# Shaping a nanobody against NdmD, one mutation at a time

The target is the FAD-binding FR-type domain of the oxidoreductase NdmD from Pseudomonas putida: PTHYICEVVTRTQETGDINSYWLKPIGYPLPAFSPGMHISITTPEGSIRQYSLVNGPDERESFIIGVKKEIQSRGGSRSMHEDVKVGTQLKVTLPRNGFPLV

The starting binder is a nanobody: EVQLVESGGGLVQPGGSLRLSCAASGFTLSDYLMHWVRQAPGKGLEWIGRIISPTLIAYAPSLKSLVTISRDNSKNTLYLQMNSLRAEDTATYYCVRQDFEFGSLPDGHWGQGTTVTVSS

Structure prediction before any mutation:
């Protein structure tokens, strides 16, 4: 599939400005990916943001991202902090063909 | 200015141990995704592990029993402890800062590296 609906299964506050999120795909296993890949998330505010996958090789049950809150943005990352909790479902798309890894 | 300075490399015998340090300046380590990566002579880059927080650390499976990543926030310094060193651990070791959004590991901030040589 080209997109996934993912459920947030864990959210952890890592610093005052950074949360980590574990996003489990519903109905599909986690696809293969390599270091340096990104995922695109449609945030609760409605914008599409690209977040670095931070998974270790053995962490294959969920996409793992860190989200830093940025006050000067259009509110995408802020809405992740404010509106996303365990149980929230988010639309996630993997990058196609090449650009994010160069 | 953002700087990462690795140190602690050198010549070590097989079975020995080393602790590498990465001193950061110009930013706070705990605000970023920090990695250790190495490159053996004539080989590609090999990811060793990363730390987000003391409870969220991941390692390459082949190295998990041999390495430990830690940091000291009061010194703004990242560490890599390596044990039971083998000839195949000979490499230049880099610490790398990666942004959480729009970041990638190749495009992060890289130190100059510190060289570890394991030789009998």
């Amino acid at each position: 599939p080209t997109h996934y609906i993912c459920e947030v299964v864990t959210r952890t506050q890592e610093t005052g400005d950074i949360n980590s999120y574990w996003l489990k795909p519903i109905g599909y296993p986690l696809p293969a990916f390599s270091p340096g890949m990104h995922i695109s998330i449609t945030t609760p505010e409605g914008s599409i943001r690209q977040y670095s996958l931070v998974n270790g090789p053995d962490e294959r049950e969920s996409f793992i991202i860190g989200v830093k809150k940025e006050i000067q943005s259009r509110g995408g990352s802020r809405s992740m902090h404010e509106d996303v909790k365990v149980g929230t479902q988010l639309k996630v798309t993997l990058p196609r063909n090449g650009f994010p890894l160069v | 200015e953002v700087q990462l300075v690795e140190s602690g490399g050198g010549l070590v015998q097989p079975g020995g141990s080393l602790r590498l340090s990465c001193a950061a300046s110009g930013f706070t380590l705990s605000d970023y995704l920090m990695h250790w990566v190495r490159q053996a002579p004539g080989k590609g880059l090999e990811w060793i592990g990363r730390i987000i927080s003391p409870t969220l650390i991941a390692y390459a499976p082949s190295l998990k029993s041999l390495v430990t990543i830690s940091r000291d926030n009061s010194k703004n310094t990242l560490y890599l402890q390596m044990n039971s060193l083998r000839a195949e651990d000979t490499a230049t070791y880099y610490c790398v800062r990666q942004d959480f959004e729009f970041g990638s590991l190749p495009d992060g901030h890289w130190g100059q590296g510190t060289t570890v040589t394991v030789s009998s």

The site spans target strands carrying Ile18, Trp22, His38 and Arg49 to Ser52, along with loops carrying Glu14, Val54 to Glu59 and Phe99 to Val102. Numbering is sequential along each chain and follows no antibody scheme. All mutations are in the binder.

The structures and binding effects here are model predictions, so experiments might show something different.

## 1. What does F100L do in CDR3?

Binder Phe100 rests against target Ile18 and Gly66, and its backbone hydrogen-bonds to that of target Ser52.

Result: The modelled interface improves, and F100L is carried forward. Leucine keeps the same contacts, so a smaller, nonaromatic hydrophobe may simply fit this spot more comfortably.

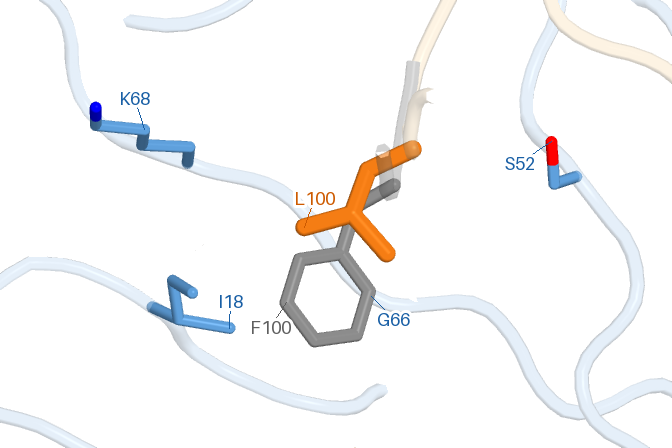
F100L, with the old side chain in gray, the new one in orange and target Ile18, Ser52, Gly66 and Lys68 in blue. Dashes in these pictures mark polar contacts in a single prediction; some don't hold up in repeat predictions, and the text doesn't count them.

## 2. What happens when G103S adds a side chain?

The backbone of Gly103, in CDR3, hydrogen-bonds to target His38 and Ser52.

Result: Predicted binding is essentially unchanged, and glycine stays. Serine only grazes those partners, but new packing by binder Ser104 and Leu105 on target Phe99 and Leu101 may compensate.

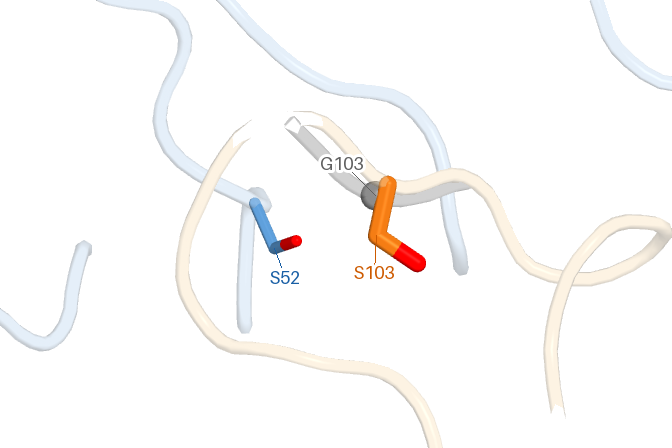
G103S beside target Ser52.

## 3. How does the polar swap L100Q fare?

Binder Leu100 sits against target Ile18 and Gly66.

Result: Predicted binding is sharply reduced, so leucine stays. There is no reliable pose to interpret, but this hydrophobic spot plausibly favors both leucine and phenylalanine over an amide that must shed water to enter.

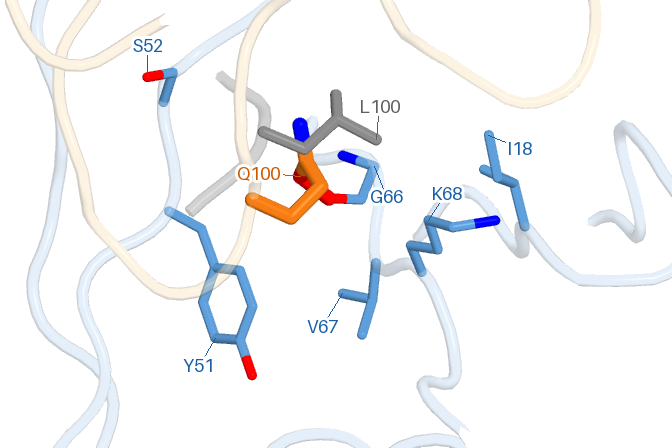
L100Q with target Ile18, Ser52 and Gly66.

## 4. Does side-chain branching matter in L56I?

Leu56, in CDR2, lies against target Glu14 and Trp22.

Result: The modelled interface deteriorates badly, and the mutation is dropped. Isoleucine touches target Val54 instead, and binder Arg50 loses its salt bridge to target Glu59. Branching next to the backbone may steer the side chain away from its former partners.

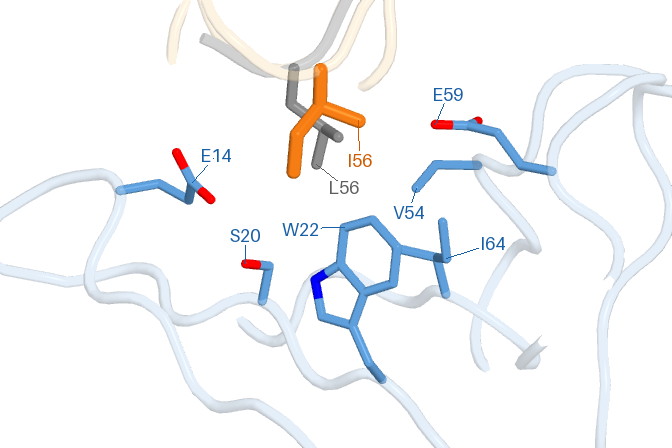
L56I among target Glu14, Trp22, Val54 and Glu59.

## 5. What comes of a larger side chain in L105W?

Leu105, in CDR3, touches target Gly36 and Phe99 and shares a backbone hydrogen bond with that glycine.

Result: Predicted binding is probably reduced, and leucine is retained. Of those contacts, tryptophan keeps only target Phe99, perhaps because its bulk pushes the loop away from the glycine.

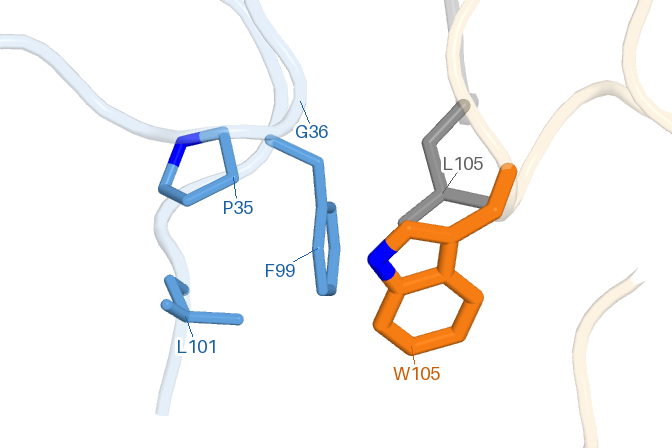
L105W near target Pro35, Gly36, Phe99 and Leu101.

## 6. What if Q98L trades an amide for hydrocarbon?

Gln98, in CDR3, hydrogen-bonds to target Ser52 and the backbone of target Gly36, packing against both.

Result: The mutation is predicted to be strongly deleterious and is set aside. Leucine merely brushes target Ser52, and binder Leu105 loses its backbone bond to target Gly36. The amide likely anchors a polar network that hydrocarbon cannot sustain.

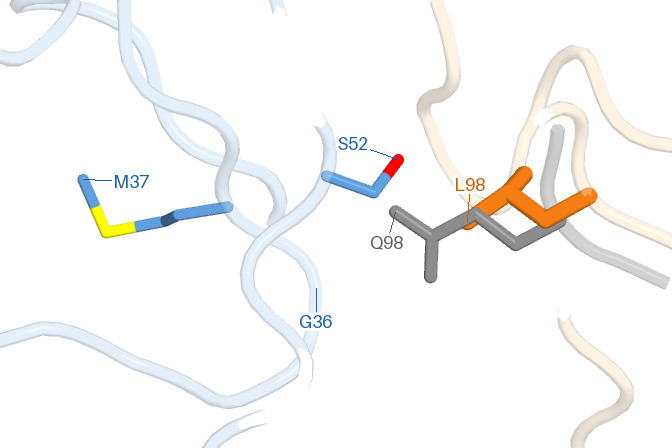
Q98L with target Gly36, Met37 and Ser52.

## 7. How does a positive charge behave in L56K?

Binder Leu56 contacts target Trp22 and the acidic Glu14.

Result: Lysine is predicted to destabilize the complex severely, so leucine remains. It touches the same two residues without forming a salt bridge, while the bridge from binder Arg50 to target Glu59 disappears. An unpaired charge may be costly here.

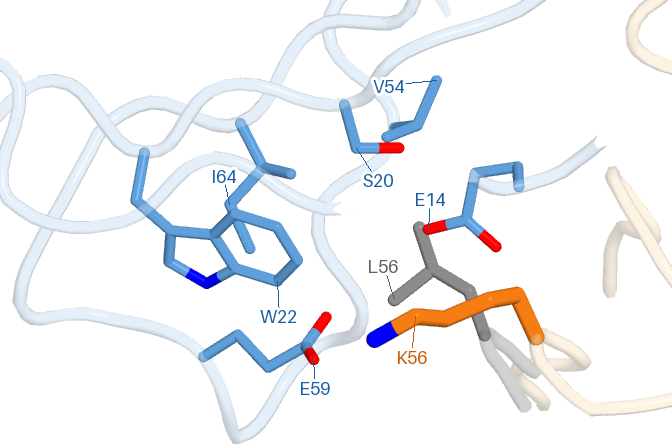
L56K among target Glu14, Trp22 and Glu59.

## 8. What does an extra methyl do in S30T?

Ser30, in CDR1, makes only glancing contact with target Thr15 and Ile18.

Result: The change is predicted to be neutral and is not kept. Threonine is just as peripheral, which probably leaves its methyl little to do.

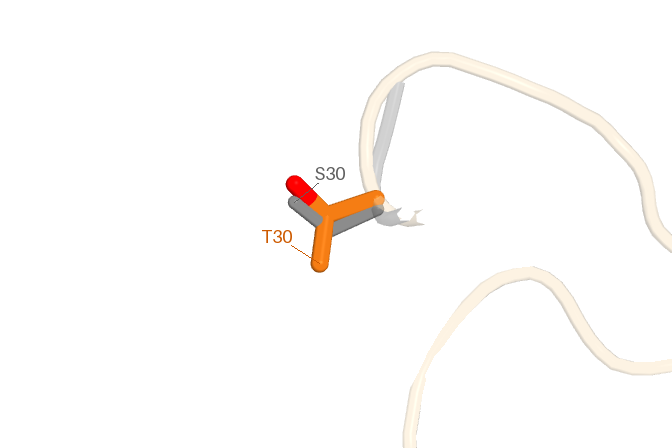
S30T, with no target residue close enough to draw.

## 9. What follows when G108I replaces a glycine?

Gly108, in CDR3, has no persistent contact with the target.

Result: G108I is predicted to boost binding and joins F100L in the best design so far. Isoleucine reaches target Phe99, and binder His35 meets target Leu101, although binder Leu45 and Trp47 lose contacts with that loop. Covering this hydrophobic patch with a new side chain likely supplies the gain.

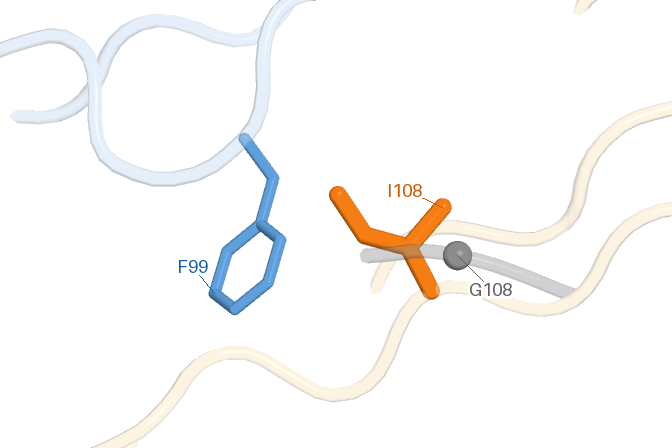
G108I beside target Phe99.

## 10. Does removing a charge with D99N matter?

Binder Asp99 hydrogen-bonds to target Ser52 through its own backbone.

Result: Predicted binding holds steady, and aspartate stays. Asparagine makes the same bond, suggesting that the main chain matters more here than the charge.

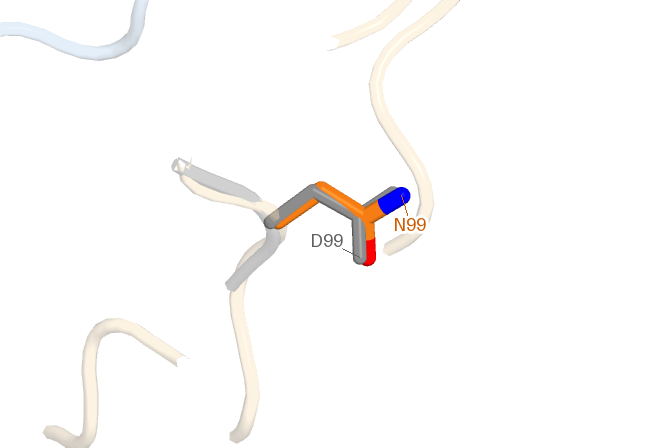
D99N, with no target residue near enough to show.

## 11. How does F102I, from ring to branch, play out?

Phe102, in CDR3, leans on target His38 and Gln50 and pairs its backbone with the latter's.

Result: Predicted binding is improved, making this the best design so far. Isoleucine preserves those contacts, while binder Leu45 gains target Val102 and binder Ile108 gains target Leu101. The smaller side chain may let the surrounding interface settle closer.

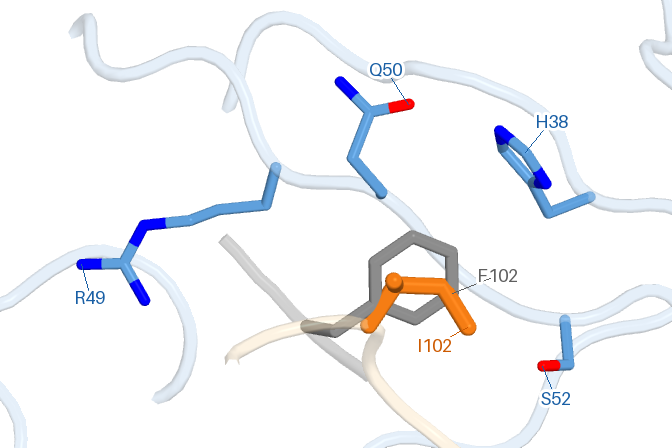
F102I with target His38, Arg49, Gln50 and Ser52.

## 12. What about a phenol ring, with I102Y?

Binder Ile102 nestles against target His38 and Gln50.

Result: Tyrosine is predicted to diminish binding, so isoleucine stays. The backbone bond survives, but packing on target Gln50 goes, as do both contacts gained with F102I. A compact aliphatic group seems to suit this position better than either ring.

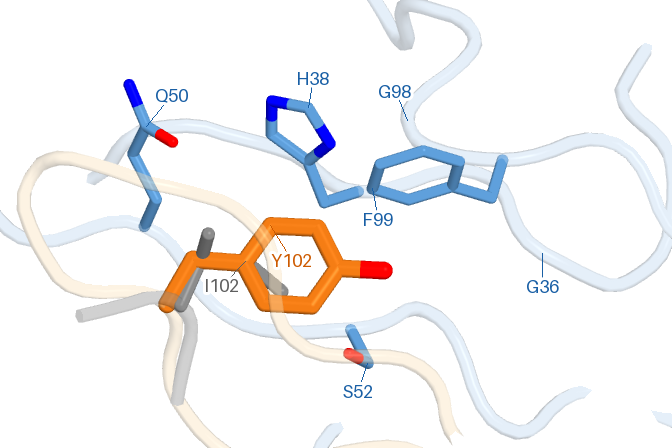
I102Y near target His38, Gln50 and Phe99.

## 13. What does a longer reach bring in T55R?

Thr55, in CDR2, only skims target Glu14.

Result: The modelled interface is about as good as before, and threonine is retained. Arginine hydrogen-bonds to the backbone of target Gln13, a gain possibly offset by losing the salt bridge between binder Lys64 and target Asp58.

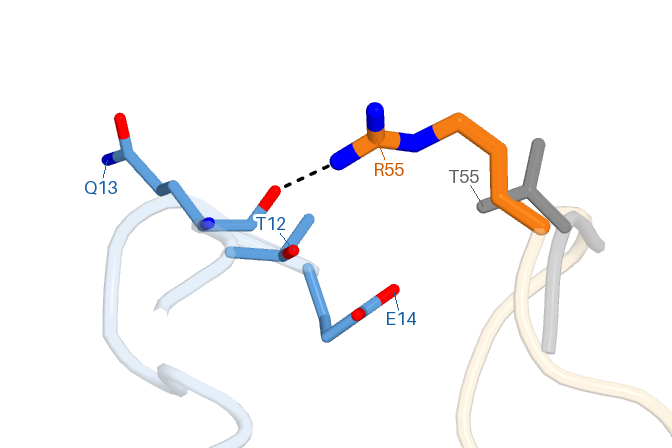
T55R beside target Thr12, Gln13 and Glu14.

## 14. How does a polar ring fare in L56H?

In the best design so far, binder Leu56 rests on target Glu14.

Result: The swap is predicted to be neutral and is not adopted. Histidine hydrogen-bonds to target Glu14 and Glu59 and packs against target Glu14 and Trp22. The new bonds may only repay the cost of stripping water from these polar groups.

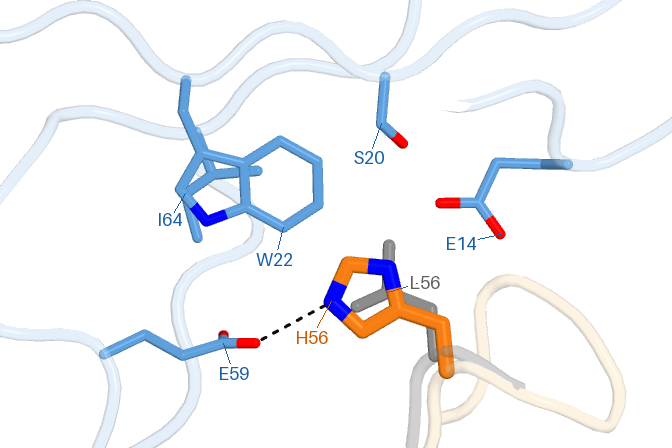
L56H among target Glu14, Trp22 and Glu59.

## 15. What if S53L exchanges a hydroxyl for a hydrophobe?

Ser53, in CDR2, both touches and hydrogen-bonds to target Glu14.

Result: The modelled interface deteriorates, so serine stays. Leucine keeps the contact but loses the hydrogen bond, presumably leaving the carboxylate with a less suitable neighbor.

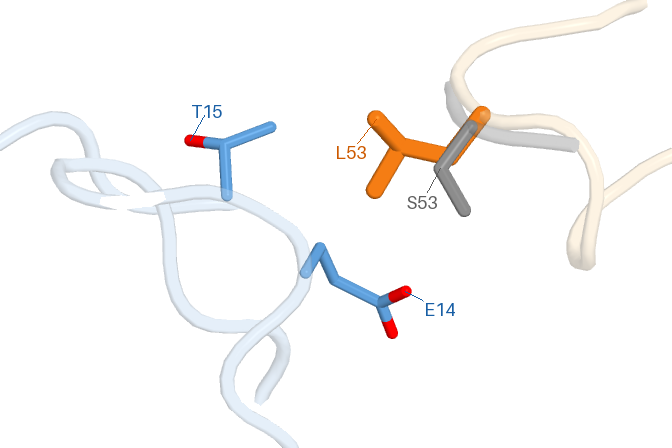
S53L beside target Glu14 and Thr15.

## 16. What does a nonpolar ring do in L56F?

Binder Leu56 again starts out against target Glu14.

Result: Predicted binding is about the same, and leucine remains. Phenylalanine spreads across target Glu14, Trp22 and Ile64, while contacts around target Leu101 reshuffle. The contacts do not explain why broader packing brings no benefit.

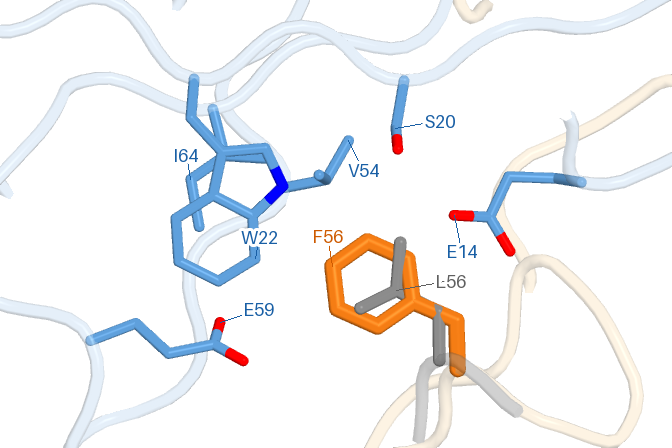
L56F with target Glu14, Trp22 and Ile64.

## 17. Does the isomer swap L33I make a difference?

Leu33, in CDR1, lies against target Val54.

Result: The mutation is predicted to be neutral and is left out. Isoleucine covers the same valine, so either shape appears adequate, even though the hydrogen bond from binder Gln98 to target Ser52 is among the contacts lost elsewhere.

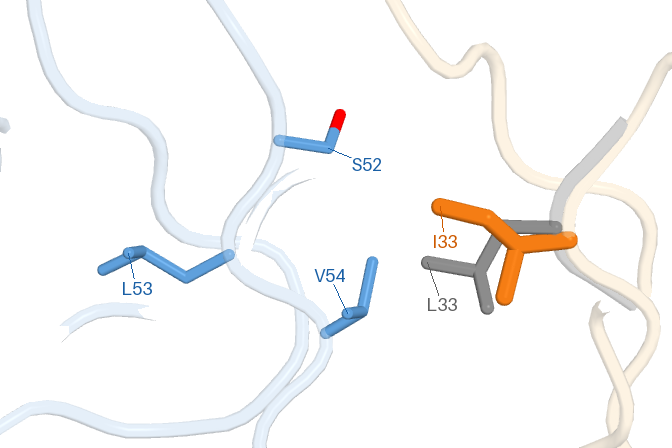
L33I near target Ser52, Leu53 and Val54.

## What this target wants from a binder

The best design overall combines F100L, F102I and G108I, and its predicted binding is greatly improved over the start.

Its sequence is: EVQLVESGGGLVQPGGSLRLSCAASGFTLSDYLMHWVRQAPGKGLEWIGRIISPTLIAYAPSLKSLVTISRDNSKNTLYLQMNSLRAEDTATYYCVRQDLEIGSLPDIHWGQGTTVTVSS

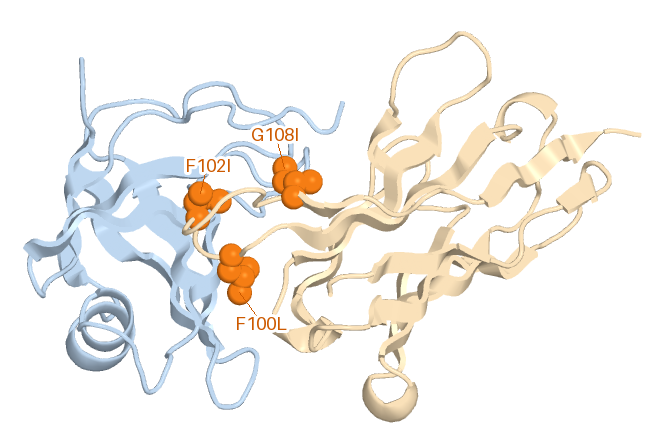
The final complex, with the target in pale blue, the binder in pale orange and the side chains that differ from the start as orange spheres.

The predictions favor a CDR3 that pairs its backbone with target Gln50 and Ser52 and presents aliphatic side chains: Leu100 against target Ile18 and Gly66, Ile102 against target His38 and Gln50, and Ile108 at the hydrophobic loop bearing target Phe99 and Leu101.

They also favor keeping polar partners, namely binder Gln98 by target Gly36 and Ser52, and binder Ser53 by target Glu14. Salt bridges from binder Arg50 to target Glu59 and from binder Glu101 to target Arg49 accompany these, though neither is mutated directly. Binder position 56 accepts leucine, histidine or phenylalanine, while positions 30, 33, 55, 99 and 103 tolerate the substitutions tried.

In the binder, the predictions argue against glutamine at 100, isoleucine or lysine at 56, leucine at 53 or 98, aromatic rings at 100 or 102 and probably tryptophan at 105. Matching local shape and polarity appears to count for more than adding contacts.